The surface to be bound on this type II toxin-antitoxin RelE/ParE family toxin, from a Rubrobacteraceae bacterium, is rich in arginine, with aromatic, aliphatic and acidic side chains in between. An antibody Fv docking here has to make up for the water it strips from charged groups while also fitting the nonpolar patches. Structures and outcomes alike are computed, so every effect on binding described here is a prediction rather than a measurement.

Target sequence: MGTSSPKRRLFVNRAGVESLLELPKNIQRQALRKMGTVEAAPESAGYPLRKPLQGFRGIHSGRYRIIWRLLTLAEGEVAAEVVYVGIRSEGAQRDAYAELQKHFNALDL

Starting Fv: VH: EVQLQESGPSLVKPSQTLSLTCSVTGDSVDSGDWSWIRKFPGNKLEYMGYIESYGGEYYHPSLKSRISITRDTSKNQYYLQLNSVTTEDTATYYCASDFLDVWGAGTTVTVSS VL: DIVLTQSPATLSVTPGDSVSLSCRASQSIDNELHWYQQKSHESPRLLIKYANQLESGIPSRFSGSGSGTDFTLSINSVETEDFGMYFCQQEFDDPFTFGGGTKLEIK

The predicted pose of the binder on its target:
């Protein structure tokens, strides 16, 4: 997928794509625009997350969050790997951070 | 049940820093998400910003260069700091939980020489 | 910024009347519209979230409707405890904004 676009600094992994596609279409477009901000400065955009989500960064778009971590590409260039896009909701039910934590814990054991 | 109470000065001089405290009971400040809202004379409300338990933050763009929201887990409090105030910052300041379902009582701050 | 315009600014009614309060957004905000009540000398109270979801503990005489740009808060048979200010609020996009409010007062 990035075969013709050198210097791409943002990728969306499978979980990121799946979570994005579950959102309403207008929210998908809004999130894609905000990903431009992330791509421009993956290591400094948004805010670092605290434990238990240390190592991820987030940025908001209204009530929605785009969550990524940093990748080191060939030749040392840094890119964003978007791992989740979701809503912040009251409580943990369907909350973007809670959903990411469930996925992260399931992969660890 | 969660309860919130603002405290701080009622009068601040222009160019000074406004510092307010929100005391939280019934929940841990470290595990919650916390907001500051203000109401100007004339009943206009402004969402100033919030901080999240997971580290996220939001500040109103017009305030971004001079606002800070922080927390202190040992005191179970969170804070508003607004630098370089002018008379236009005269308002009633509220702390509130995220999604604005629990509010403090409000504290009125006048910015005047 | 998304501007929320509430009308009317003041609505004078007799207890028992049914009323509708309007909130118009300057662009579509889907259903991301919330309603608050603020009585004299009290903090705001959340009434309706997501345009039409009644908050727990709020009387069923309150209801919300609308989507996109036009939203309505309805009060069926106003009670004396309902007088005060009503605000709409959006969190669809930054910055989060409130409407200018509608004052519901006794005729």
């Amino acid at each position: 997928m990035g075969t013709s676009s050198p210097k791409r600094r943002l990728f969306v992994n499978r979980a990121g794509v799946e979570s994005l596609l579950e959102l309403p279409k207008n929210i998908q477009r809004q999130a894609l625009r905000k990903m431009g901000t992330v791509e421009a400065a993956p290591e400094s955009a948004g805010y670092p997350l605290r434990k238990p989500l240390q190592g991820f960064r987030g940025i908001h778009s209204g009530r929605y969050r785009i969550i990524w971590r940093l990748l080191t590409l060939a030749e040392g260039e840094v890119a964003a790997e978007v791992v989740y896009v979701g809503i912040r909701s009251e409580g943990a039910q369907r909350d973007a951070y809670a959903e990411l934590q469930k996925h992260f814990n399931a992969l660890d054991l | 049940e969660v309860q919130l109470q603002e405290s701080g000065p009622s009068l601040v001089k222009p160019s000074q820093t406004l510092s307010l405290t929100c005391s939280v009971t019934g929940d841990s400040v470290d595990s919650g998400d916390w907001s500051w809202i203000r109401k100007f004379p004339g009943n206009k409300l402004e969402y100033m910003g919030y901080i999240e338990s997971y580290g996220g933050e939001y500040y109103h763009p017009s305030l971004k260069s001079r606002i800070s929201i922080t927390r202190d887990t040992s005191k179970n409090q969170y804070y508003l700091q607004l630098n370089s105030v002018t008379t236009e910052d005269t308002a009633t300041y509220y702390c509130a939980s995220d999604f604005l379902d629990v509010w403090g009582a409000g504290t009125t701050v006048t910015v005047s020489s | 910024d998304i501007v929320l315009t509430q009308s009317p600014a003041t609505l004078s009614v007799t207890p028992g009347d049914s009323v509708s309060l309007s909130c118009r957004a300057s662009q579509s905000i889907d259903n991301e519209l919330h309603w608050y009540q603020q009585k004299s000398h009290e903090s705001p109270r959340l009434l309706i979230k997501y345009a039409n979801q009644l908050e727990s503990g709020i009387p069923s005489r309150f209801s919300g409707s609308g989507s996109g740009t036009d939203f309505t808060l309805s009060i069926n048979s106003v009670e004396t405890e309902d007088f005060g200010m009503y605000f709409c609020q959006q969190e669809f996009d930054d910055p989060f904004t409130f409407g200018g409010g509608t004052k519901l007062e006794i005729k």

Residues are numbered sequentially along each chain, not by an antibody numbering scheme. Binder residues are marked VH or VL, and all others belong to the target. Each mutant is compared with the parent sequence, meaning the best design up to that point.

VL Lys49Trp is predicted to be damaging. The framework lysine forms a salt bridge with target Glu90, which a bulky, neutral indole cannot do. The mutant has no reliable modelled pose, so the lost ion pair is only a likely cause.

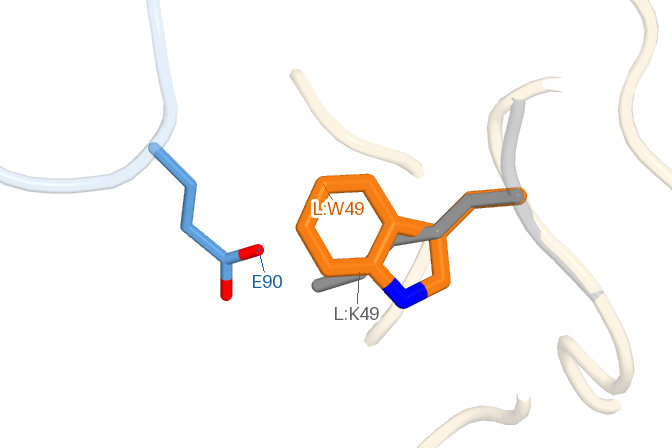
VL Lys49Trp near target Glu90, with the mutant overlaid on the earlier design's pose, the old side chain gray, the new one orange and the target blue. Dashes in these pictures mark polar contacts in a single prediction; the text goes by what most predictions agree on, which may be fewer bonds.

With VH Asp98Glu, predicted affinity increases. The aspartate in CDR-H3 has no stable contact with the target, whereas glutamate forms a salt bridge with Arg65. One extra methylene apparently brings the charge within reach, outweighing the loss of packing between VH Glu52 and target Tyr97. This mutant becomes the parent sequence.

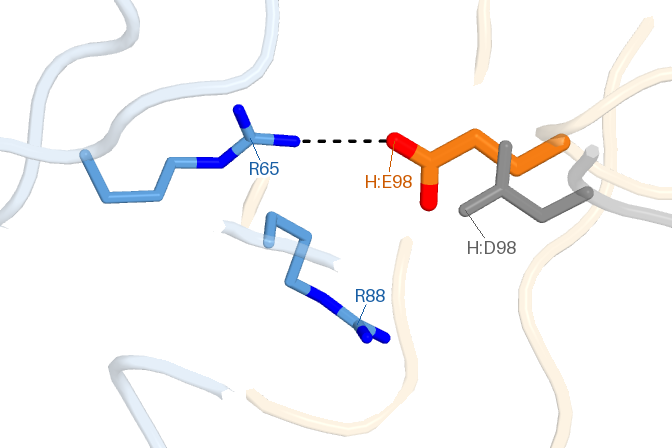
VH Asp98Glu with target Arg65 and Arg88.

VH Tyr58Thr is expected to be a much weaker binder. The tyrosine rests against target His60, and a short, branched threonine probably cannot cover the same surface, although the mutant cannot be placed on the target with confidence.

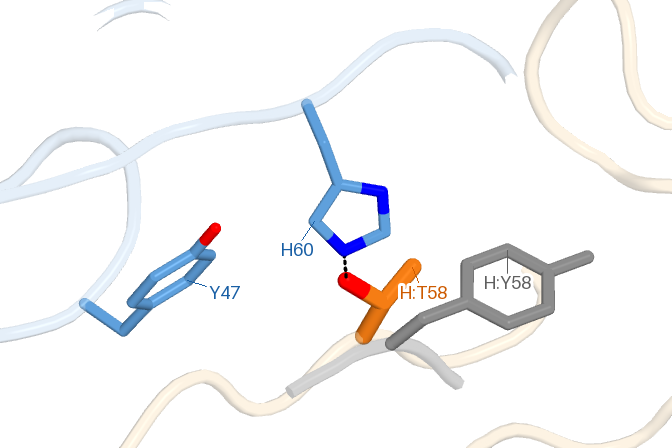
VH Tyr58Thr with target Tyr47 and His60.

VH Tyr50Glu is predicted to be very harmful. Tyrosine donates or accepts a hydrogen bond at target Arg65, and an acid might seem a natural partner there, yet no dependable pose emerges. With VH Glu52 and Glu98 already paired to that arginine, another carboxylate may crowd in too much negative charge.

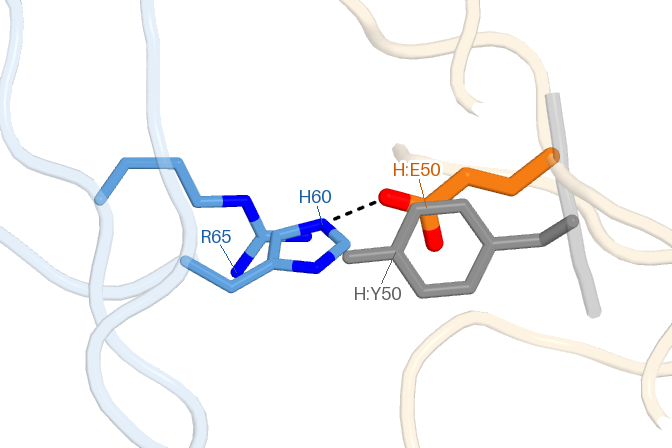
VH Tyr50Glu with target His60 and Arg65.

Predicted affinity decreases with VH Glu57Arg. Both side chains lie against target Tyr47. Elsewhere, VH Asp30 gains a backbone hydrogen bond with Arg50 and VH Glu52 regains its packing on Tyr97, while VL Phe92 loses its packing on Gln30. These mixed changes do not explain the result, though a positive charge may be unwelcome against so basic a surface.

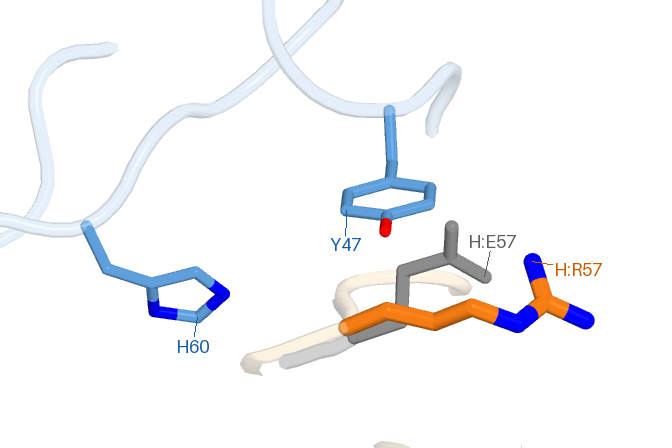
VH Glu57Arg with target Tyr47 and His60.

The combination VH Tyr54His/VH Asp101Asn/VL Tyr50Phe is predicted to be advantageous. VH His54 retains the main-chain hydrogen bond with target Arg50 and the packing on Leu53 and Tyr97, but gives up contacts with Pro52 and Gln101. VH Asn101 removes a negative charge close to Glu90. VL Phe50 stays against Arg63 and adds Ile87, and VH Glu52 again packs against Tyr97. Less repulsion and better nonpolar contact are both plausible, but no single substitution can be credited. All three enter the parent sequence.

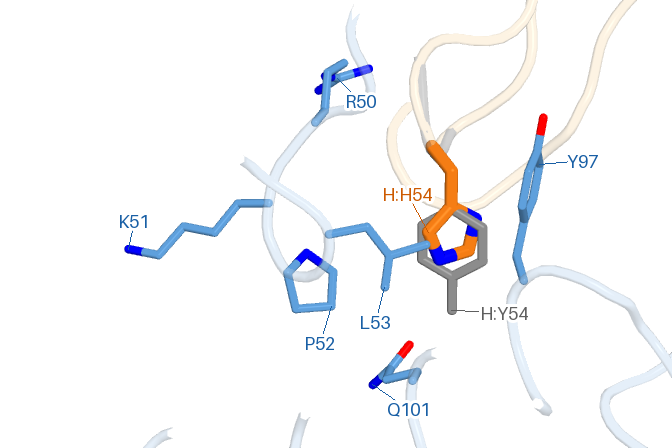
VH Tyr54His with target Arg50, Pro52, Leu53, Tyr97 and Gln101.

VL Glu32Leu is expected to be a stronger binder. The glutamate only grazes target Ile27 and Tyr64, whereas leucine settles against Arg63 and Tyr64. This suggests that the spot suits a hydrophobic group better than an unpaired charge. VL Asp93 gains contact with Gln30 and VL Asp94 hydrogen-bonds to the Gly62 backbone, while VL His34 and Asp94 lose packing on Arg63 and His60, respectively. The leucine is carried forward.

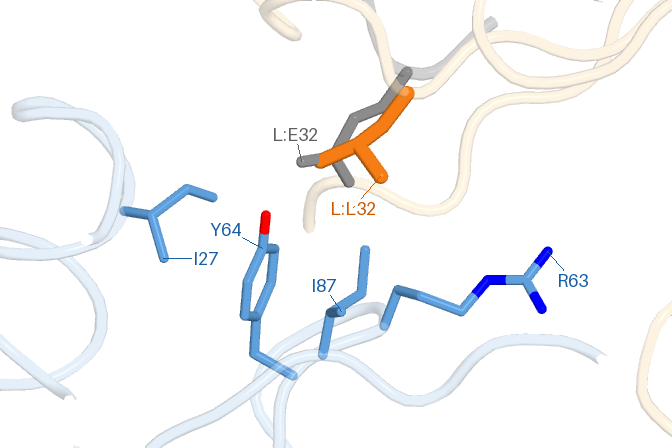
VL Glu32Leu with target Ile27, Arg63, Tyr64 and Ile87.

VH Asp33Glu/VH Glu98Tyr/VL Glu55Lys is predicted to be severely damaging. In the parent sequence, VH Asp33 pairs with target Arg88, and VH Glu98 now bridges both Arg65 and Arg88. In the mutant, VH Glu33 turns to Arg65, and VH Tyr98 packs and hydrogen-bonds with Arg63. VL Lys55 removes a like charge near Glu90 but finds no lasting partner. The loss of two salt bridges to Arg88 is a likely cause, though the substitutions are not tested separately.

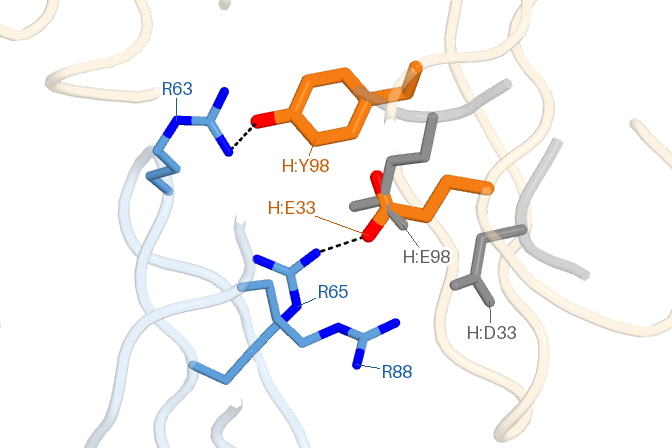
VH Glu98Tyr and VH Asp33Glu with target Arg63, Arg65 and Arg88.

VH Tyr50Leu is predicted to be helpful. Leucine gives up the hydrogen bond to target Arg65 and only brushes that residue and His60. VL Asp94 gains packing on Ser61 and VL Phe96 on His60, while VL Leu32 loses contact with Tyr64. A smaller, neutral side chain may let CDR-L3 sit closer, without the extra charge that glutamate brings to this position. The substitution joins the parent sequence.

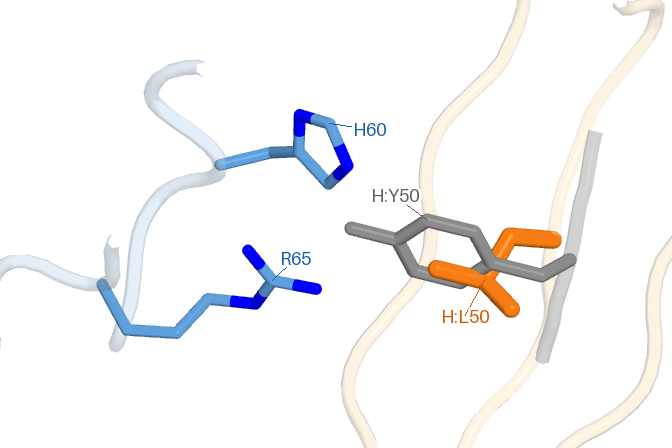
VH Tyr50Leu with target His60 and Arg65.

VH His54Gln is predicted to be tolerated, with essentially no change. Glutamine loses contact with target Leu53 but preserves the packing on Tyr97 and the main-chain hydrogen bond to Arg50, which needs no particular side chain. The parent sequence keeps histidine.

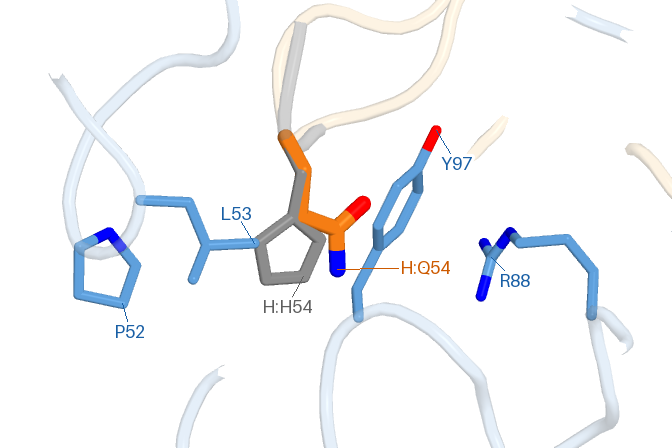
VH His54Gln with target Pro52, Leu53, Arg88 and Tyr97.

Predicted affinity stays about level with VL Leu32Tyr. Leucine lies against target Arg63, while tyrosine instead packs against Ile27 and Tyr64 and hydrogen-bonds to the latter. The two sets of contacts seem to be of similar worth, and leucine is retained.

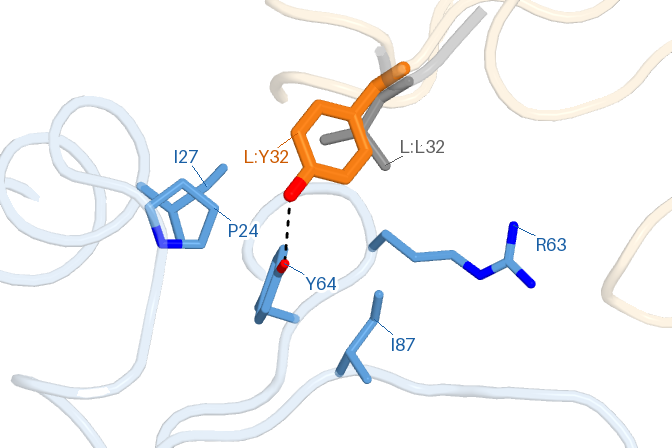
VL Leu32Tyr with target Ile27, Arg63 and Tyr64.

VH Glu52Gln is predicted to be harmful. Glutamate forms salt bridges with target Arg65 and Arg88. The amide keeps the packing and hydrogen bond with Tyr97, but offers Arg65 only a hydrogen bond and loses Arg88. Because the two side chains are nearly identical in shape, the charge is probably what matters.

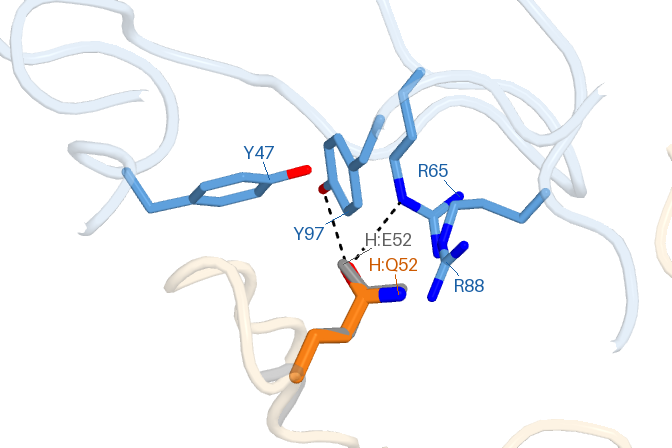
VH Glu52Gln with target Arg65, Arg88 and Tyr97.

With VH Leu50Val/VH Phe99Met/VL Leu32Gln, predicted affinity decreases sharply. VH Phe99 spans target Arg63, Arg88, Ser89 and Glu90, whereas methionine reaches only Arg63 and Glu90. VH Val50 merely skims His60, and VL Gln32 has little of leucine's contact with Arg63. Packing also disappears between VH Glu52 and Tyr97, VH Glu57 and Tyr47, and VL Asp94 and Ser61. The interface seems to loosen broadly, and the blame cannot be divided among the three substitutions.

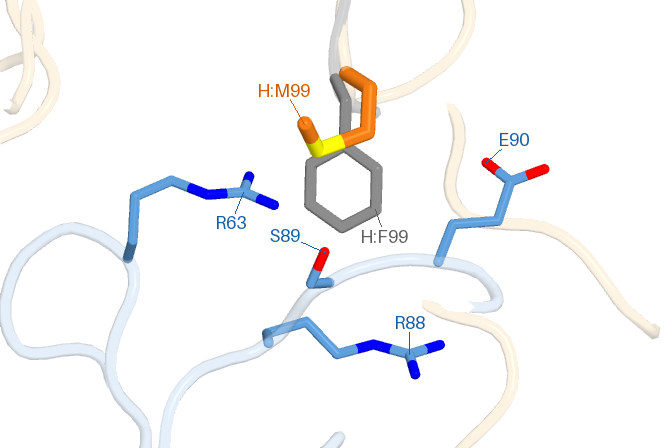
VH Phe99Met with target Arg63, Arg88, Ser89 and Glu90.

VH Phe99Gln is expected to bind far more weakly. Of the ring's contacts, only a faint one with target Glu90 survives. VH Glu98 also leaves Arg65 and Arg88 for Arg63, a loss evidently not offset by VL Glu55 no longer lying near Glu90. The phenyl ring thus appears both to pack among the arginines and to hold the neighbouring acid in position.

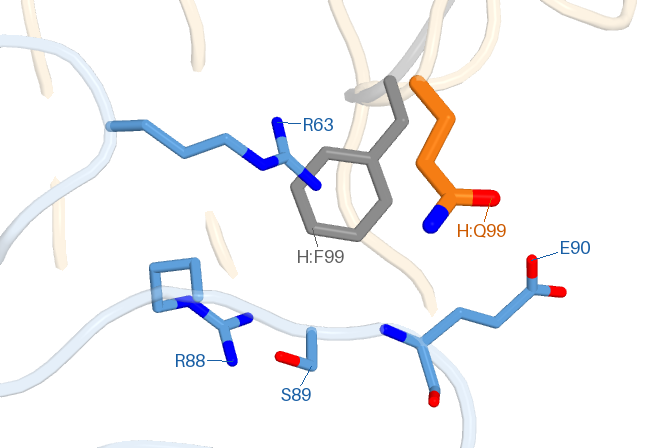
VH Phe99Gln with target Arg63, Arg88, Ser89 and Glu90.

VH Gly56Ser is predicted to be damaging. Glycine makes only glancing contact with target Tyr47, Leu49 and Tyr97, while serine packs against Tyr47 and hydrogen-bonds to His60. VL Asp93 also gains a salt bridge with Lys34. However, VL Asp94 loses its packing on Ser61 and VL Phe96 on His60, so even a small side chain here may disturb the fit of CDR-L3.

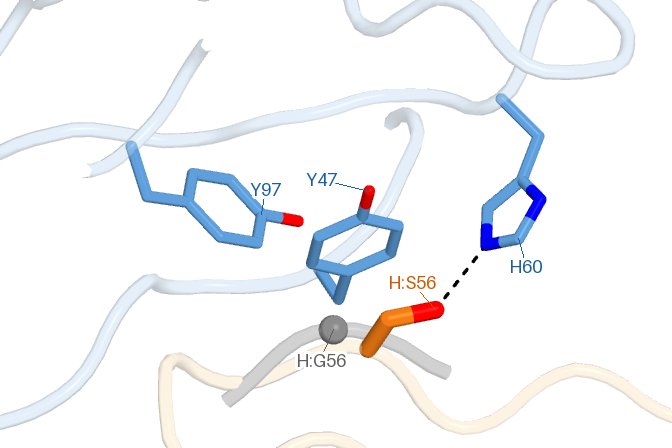
VH Gly56Ser with target Tyr47, His60 and Tyr97.

The best design overall carries VH Tyr50Leu/Tyr54His/Asp98Glu/Asp101Asn and VL Glu32Leu/Tyr50Phe. It is expected to be a much stronger binder than the starting Fv, and its interface is modelled with confidence.

Final Fv: VH: EVQLQESGPSLVKPSQTLSLTCSVTGDSVDSGDWSWIRKFPGNKLEYMGLIESHGGEYYHPSLKSRISITRDTSKNQYYLQLNSVTTEDTATYYCASEFLNVWGAGTTVTVSS VL: DIVLTQSPATLSVTPGDSVSLSCRASQSIDNLLHWYQQKSHESPRLLIKFANQLESGIPSRFSGSGSGTDFTLSINSVETEDFGMYFCQQEFDDPFTFGGGTKLEIK

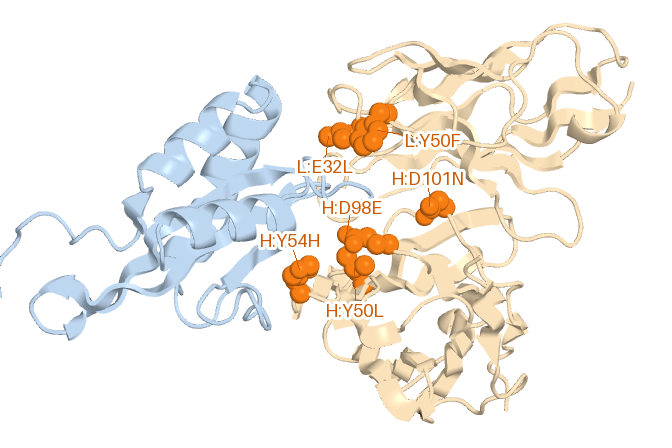
The whole final complex, with the target pale blue, the binder pale orange and the side chains that differ from the start as orange spheres.

The predictions favor a binder that meets target Arg65 and Arg88 with well-placed carboxylates: glutamates at VH 52 and 98, supported by VH Asp33. VH Asp30 and VL Glu91 pair with Arg50 and Arg63 but are not tested by substitution. Around these charges, the models prefer phenylalanine at VH 99, tyrosine at VH 58 against His60 and lysine at VL 49 opposite Glu90. Leucine suits VH 50, leucine or tyrosine suits VL 32, and VH 54 accepts histidine or glutamine. The predictions disfavor an extra acid at VH 50, arginine at VH 57, serine in place of VH Gly56, neutralizing VH Glu52, and trading the rings at VH 58 or 99 for smaller polar groups.